# Nanobody variants against a Eubacterium YozE SAM-like domain protein

The starting design was a nanobody (VHH) that sat with its CDR2 and CDR3 loops across an acidic patch of helices and loops on the target, a YozE SAM-like domain-containing protein from Eubacterium. All structures and outcomes here were predicted, not measured, and real binding may differ.

Target sequence: MGEKVLFKEWLCARYSGDASYFGDLAKDVAEDKGFPDDGSADDFISYIESQGASEEALKVMSDAYALFMKGDN

Starting nanobody: QVQLQESGGGLVQPGGSLRLSCAASGFTLSDYSMSWVRQAPGEGREWVSYIRANSGHTYYADSVKGRFTIARDNVKNTLYLLMDSLKSDDTAVYYCARHKTNSILYIHNLEGNVWGQGTQVTVSS

Numbering runs sequentially along each chain, without an antibody scheme. In CDR2, Arg52 formed salt bridges with target Asp24 and Asp28, while the binder's His57 and Tyr59 hydrogen-bonded to that same Asp24. In CDR3, Ile104 and Leu105 rested against target Leu25 and Ile48 respectively, and the loop's backbone paired with target Gly52 and Ala53.

## Round 1: Ser103 to Met

The predicted binding verdict on methionine in place of Ser103 in the binder: worsened. Serine had sat against target Asp28, and the variant could not be placed reliably. A long, nonpolar side chain may suit this acidic spot poorly. The starting design remained the running best.

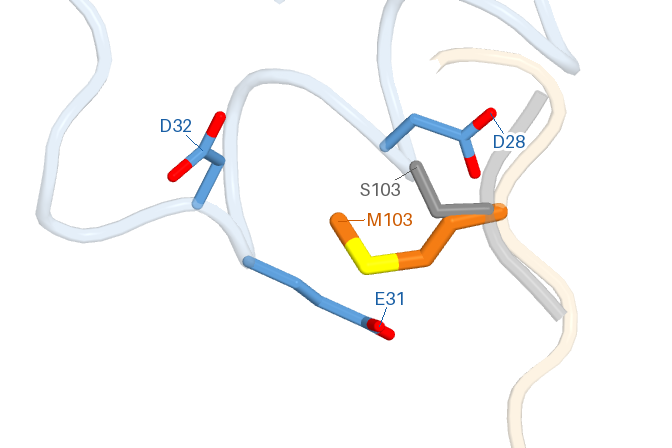
Methionine in place of Ser103 near target Asp28, Glu31 and Asp32, with the old side chain gray, the new one orange and target residues blue. Here and below, any dashes link polar atoms that lie close in one sampled model; only those that persist from model to model count as bonds in the text.

## Round 2: Ser55 to Gly, Tyr106 to Gly, His108 to Phe

With glycine in place of both Ser55 and Tyr106, and phenylalanine in place of His108, predicted affinity fell far below the running best. Tyr106 had hydrogen-bonded to target Asp32, and His108 had lain against target Gly52 and Ala53. No dependable pose emerged to show which change mattered.

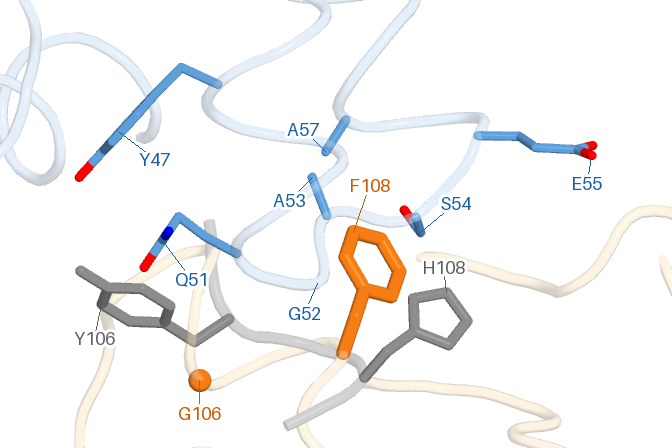
Binder mutations Phe108 and Gly106, overlaid on the earlier pose, near target Gln51, Gly52 and Ala53.

## Round 3: Arg52 to Thr, Ser55 to Ile, Leu105 to Asn

Threonine in place of Arg52, isoleucine in place of Ser55 and asparagine in place of Leu105 were together strongly unfavorable for predicted binding. The pose was uncertain, but threonine cannot make arginine's salt bridges, and polar asparagine probably suits target Ile48 less well than leucine.

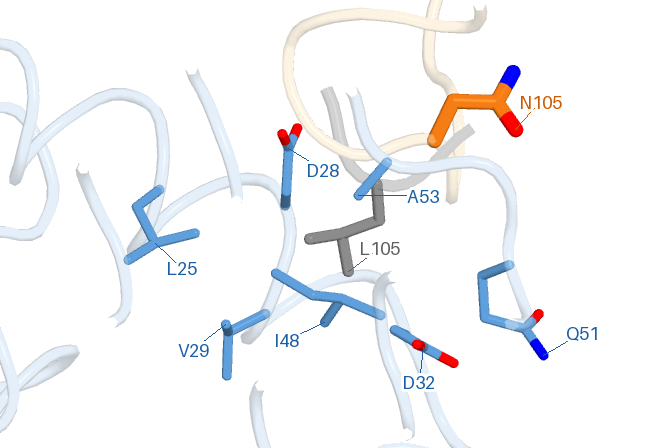
Asparagine in place of Leu105, near target Val29, Asp32 and Ile48.

## Round 4: Ile107 to Asn

With asparagine in place of Ile107, the binder was expected to underperform the running best. Isoleucine had leaned on target Ser54 while its backbone bonded to target Gly52. Its branched side chain may help keep that backbone extended, though the variant gave no trustworthy pose to check.

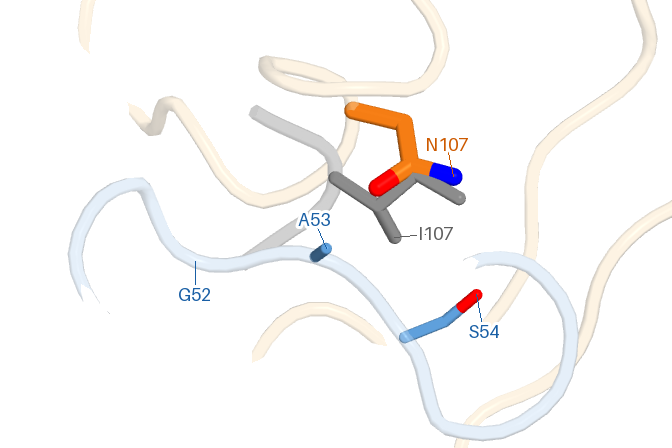
Asparagine in place of Ile107, beside target Gly52, Ala53 and Ser54.

## Round 5: Ser30 to Arg, His57 to Leu, Tyr106 to Arg

The binder received arginine in place of both Ser30 and Tyr106, and leucine in place of His57. The computed outcome for binding was an improvement, making this the running best.

Arg106 formed a salt bridge with target Asp32, where tyrosine had offered a hydrogen bond, and also bonded to target Tyr47 and Gln51. Leu57 gave up histidine's hydrogen bonds, and Arg30 made no lasting contact. The new charge pair may have helped, but it was not tested alone.

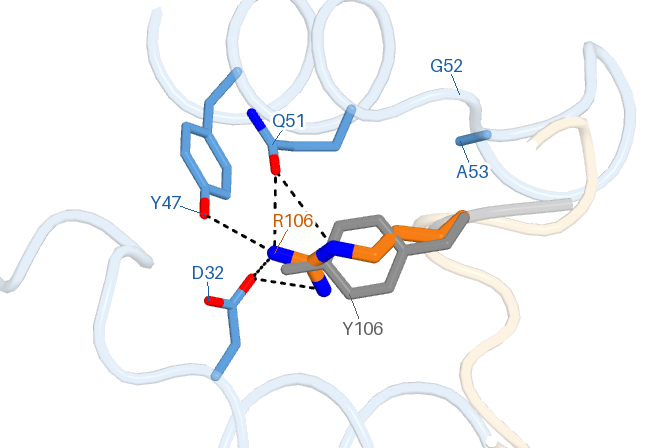
Arginine in place of Tyr106, near target Asp32, Tyr47 and Gln51.

## Round 6: Thr58 to Trp, Ser103 to Asn, Arg106 to Tyr

With tryptophan in place of Thr58, asparagine in place of Ser103 and tyrosine in place of Arg106, the design was modelled as a far inferior binder. Its placement was unreliable. Tyrosine cannot keep the salt bridge, and the larger residues may have crowded target Tyr21 and Asp28.

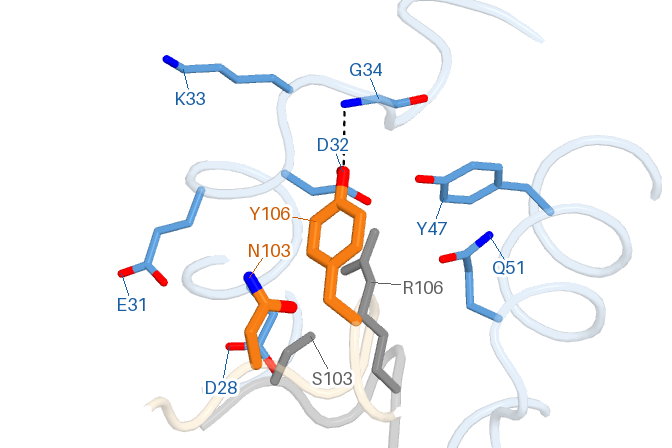
Binder mutations Tyr106 and Asn103, near target Asp28, Asp32 and Gln51.

## Round 7: Leu57 to His

The predicted binding verdict on histidine in place of Leu57: improved. Both residues touched target Ser20 and Tyr21, but histidine also hydrogen-bonded to target Asp24 and the backbone of Ala19. Those bonds probably outweighed losses elsewhere, including the bond from binder Arg106 to target Tyr47. This became the running best, retaining Arg30 and Arg106.

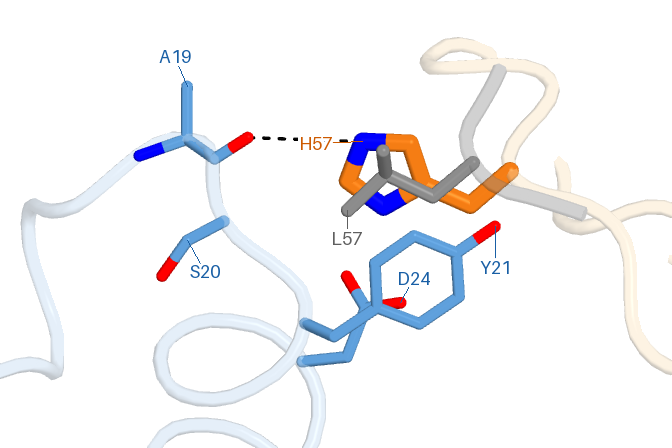
Histidine in place of Leu57, near target Ala19, Ser20, Tyr21 and Asp24.

## Round 8: Thr58 to Gly, Ser103 to Phe, Leu105 to Tyr

With glycine in place of Thr58, phenylalanine in place of Ser103 and tyrosine in place of Leu105, computed affinity dropped sharply from the running best. Gly58 kept the backbone bond to target Tyr21, and both rings reached more of the target. However, binder Ile107 lost its backbone bond to target Gly52, suggesting that the added bulk shifted CDR3.

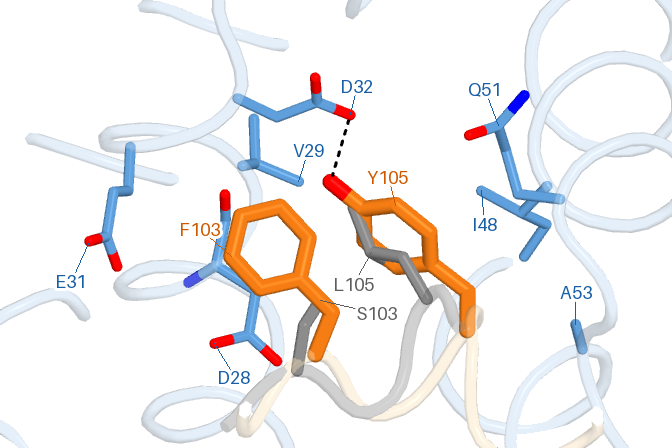
Binder mutations Tyr105 and Phe103, near target Asp28, Glu31, Asp32 and Ile48.

## Round 9: Arg52 to Tyr, Leu105 to Tyr, Asn109 to Met

Tyrosine in place of both Arg52 and Leu105, with methionine in place of Asn109, was highly unfavorable for modelled binding. Tyr52 bonded to the backbone of target Asp24, but the salt bridges were gone, as was binder His57's bond to target Ala19. Tyr105's broader contacts apparently did not compensate, and Met109 had no stable partner.

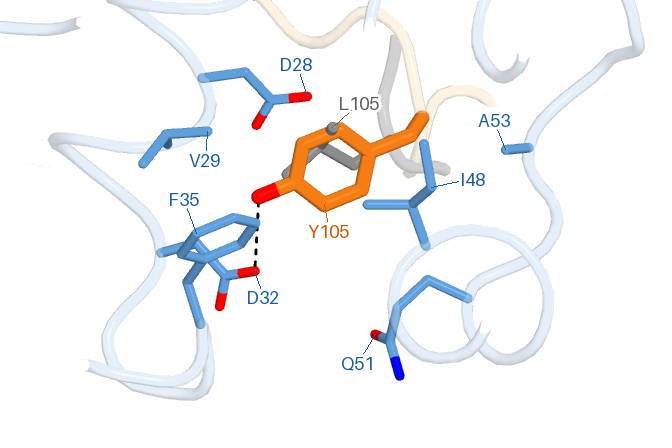
Tyrosine in place of Leu105, near target Asp28, Val29, Asp32 and Ile48.

## Round 10: Asn54 to Gly, Arg106 to Tyr, His108 to Lys

Carrying glycine in place of Asn54, tyrosine in place of Arg106 and lysine in place of His108, the binder was predicted to outbind the running best, and replaced it.

Tyr106 traded the salt bridge to target Asp32 for a hydrogen bond and close packing. Lys108 kept the backbone bond to target Gly52, and Gly54 made no regular contact. Binder Tyr59 and Ile107 regained contact with target Ala57 and Ser54 respectively. Lysine may suit the acidic target, but the contacts did not clearly explain the gain.

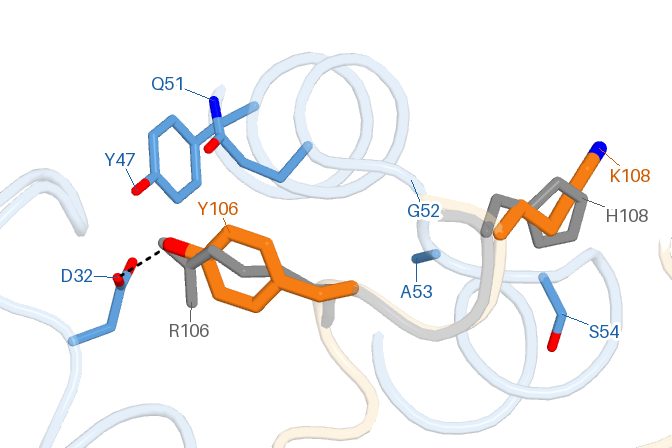
Binder mutations Tyr106 and Lys108, near target Asp32, Gln51, Gly52 and Ser54.

## Round 11: Ala53 to Gly

The binder took glycine in place of its own Ala53, and predicted binding was essentially unchanged. Neither residue engaged the target consistently. Binder Asp62 no longer sat close to the like-charged target Glu55, without evident benefit, and the mutation was not kept.

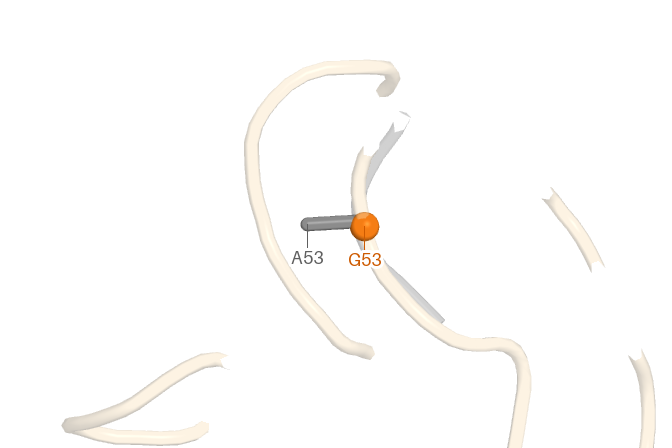
Glycine in place of binder Ala53, with no target residue near enough to draw.

## Round 12: Arg52 to Thr, His57 to Phe, Asn102 to His

With threonine in place of Arg52, phenylalanine in place of His57 and histidine in place of Asn102, the prediction was for a much inferior binder. No convincing pose was found. The first two mutations removed polar groups that had held target Asp24, a plausible cause, whereas Asn102 had only grazed target Asp28.

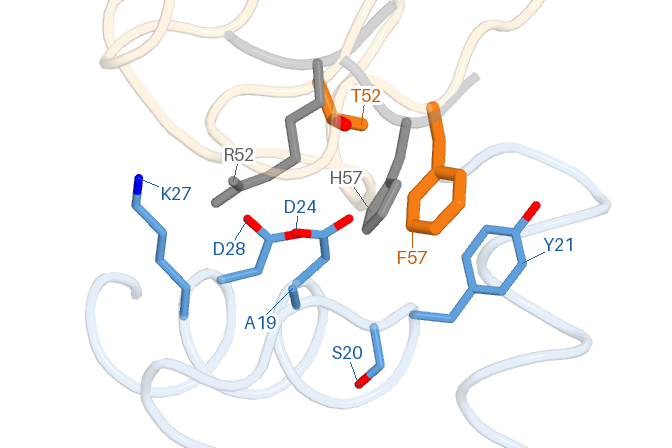
Binder mutations Phe57 and Thr52, near target Tyr21, Asp24 and Asp28.

## Round 13: His99 to Arg, Tyr106 to Gly, Lys108 to Asn

The predicted binding verdict on arginine in place of His99, glycine in place of Tyr106 and asparagine in place of Lys108: worsened. Gly106 lost target Asp32 and merely brushed Gln51. Asn108 added hydrogen bonds to the target backbone, perhaps too little to offset the lost packing. Position 99 had no steady partner either way.

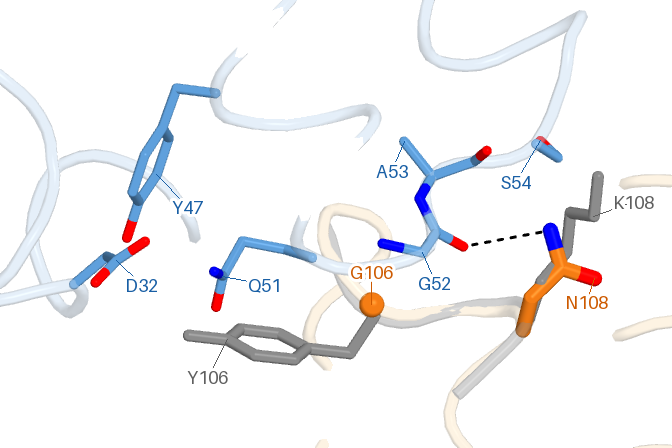
Binder mutations Asn108 and Gly106, near target Asp32, Gln51, Gly52 and Ala53.

## Round 14: Ser55 to Gly, Tyr106 to Gly, Lys108 to Asn

With glycine in place of both Ser55 and Tyr106, and asparagine in place of Lys108, expected affinity decreased greatly against the running best. Position 106 again lost its packing. This time Asn108 added no hydrogen bonds and binder His57 lost its bond to target Ala19, which may explain the steeper fall.

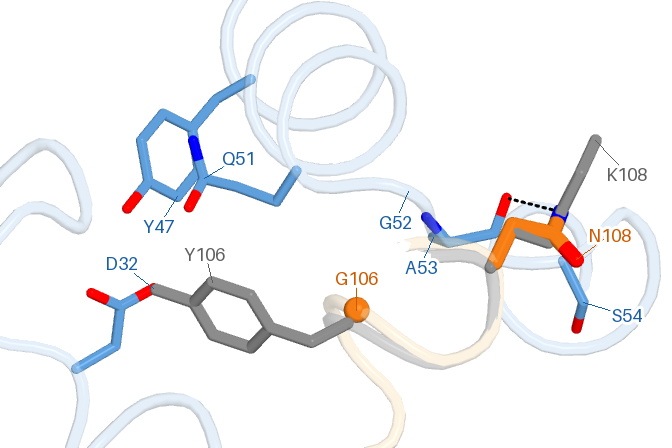
Binder mutations Asn108 and Gly106, beside target Gln51, Gly52 and Ser54.

## Round 15: His57 to Phe, Tyr106 to Arg, Lys108 to Gly

Phenylalanine in place of His57, arginine in place of Tyr106 and glycine in place of Lys108 were very unfavorable for predicted binding. Arg106 restored the salt bridge to target Asp32, but Phe57 made none of histidine's hydrogen bonds and Gly108 kept only its backbone bond. Since earlier running bests carried Arg106, the other two seemed likelier causes.

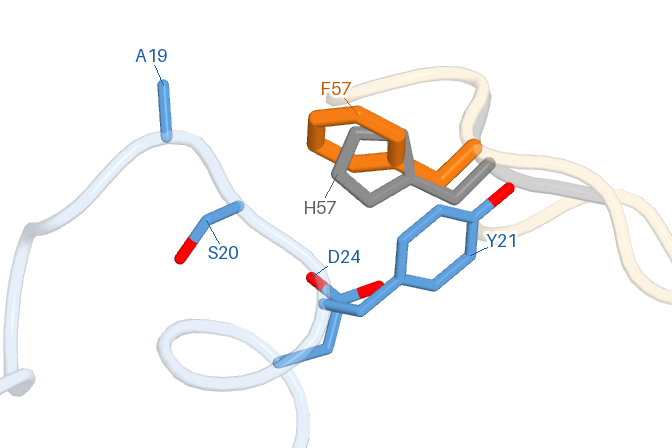
Phenylalanine in place of His57, near target Ala19, Ser20, Tyr21 and Asp24.

## Round 16: Tyr106 to Thr

With threonine in place of Tyr106, the binder was expected to track the running best closely. Threonine stayed against target Gln51 but lost the hydrogen bond to Asp32, suggesting that this bond was dispensable. Tyrosine was retained.

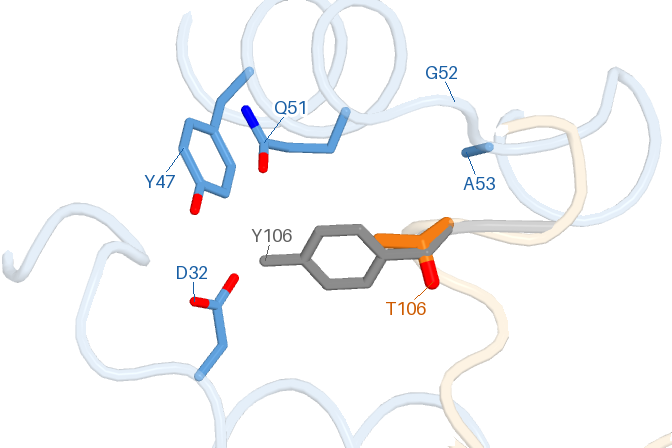
Threonine in place of Tyr106, near target Asp32, Tyr47 and Gln51.

## Round 17: Ala53 to Gly, His57 to Leu, Lys100 to Arg

The binder received glycine in place of Ala53, leucine in place of His57 and arginine in place of Lys100. The computed outcome for binding was a decline. Leucine lost the hydrogen bonds to target Ala19 and Asp24, the likeliest cause given round 7. Binder Gly53 had been neutral alone, and position 100 made no persistent contact.

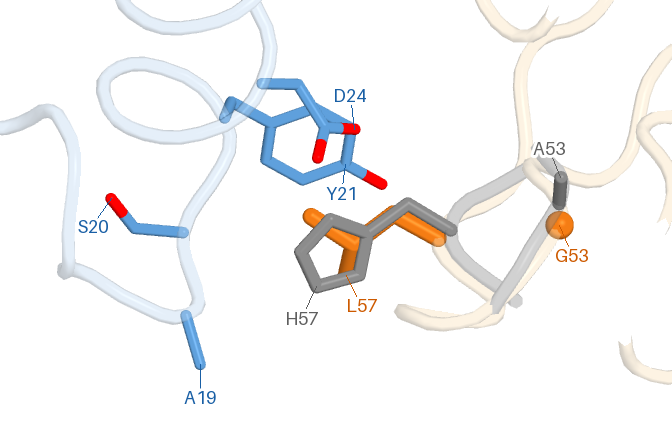
Binder mutations Leu57 and Gly53, with target Ala19, Ser20, Tyr21 and Asp24.

## The overall best

The round 10 variant ranked highest, with a confidently modelled interface and predicted binding far better than the start. It carried arginine in place of Ser30, glycine in place of Asn54 and lysine in place of His108. None was tested alone, and only Lys108 steadily touched the target, so the contacts left much of the gain unexplained.

Final nanobody: QVQLQESGGGLVQPGGSLRLSCAASGFTLRDYSMSWVRQAPGEGREWVSYIRAGSGHTYYADSVKGRFTIARDNVKNTLYLLMDSLKSDDTAVYYCARHKTNSILYIKNLEGNVWGQGTQVTVSS

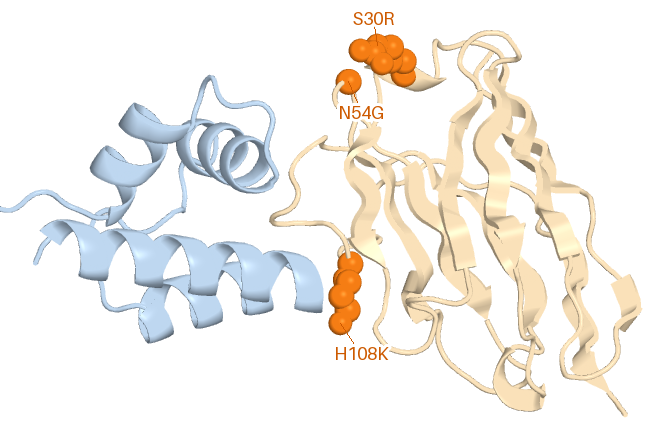
The whole final complex, target pale blue and binder pale orange, with side chains that differ from the start as orange spheres.

## What this target wants from a binder

The predictions favor positive charge and hydrogen-bond donors around target Asp24 and Asp28, supplied by binder Arg52, His57 and Tyr59. The evidence is cleanest at position 57, where histidine beat leucine as a single mutation.

In CDR3, they favor a small serine at 103, leucine at 105 against target Val29 and Ile48, and isoleucine at 107, with the backbone paired to target Gly52 and Ala53. Binder position 106 appears to need a side chain that reaches target Gln51, as tyrosine, arginine and threonine all did. The best design had lysine at 108.

The predictions argue against methionine at 103, asparagine at 107 and nonpolar replacements for His57. Less directly, from combined mutations, they also disfavor removing Arg52, putting glycine at 106, or placing aromatic rings at 103 and 105, even when those rings touch more of the target.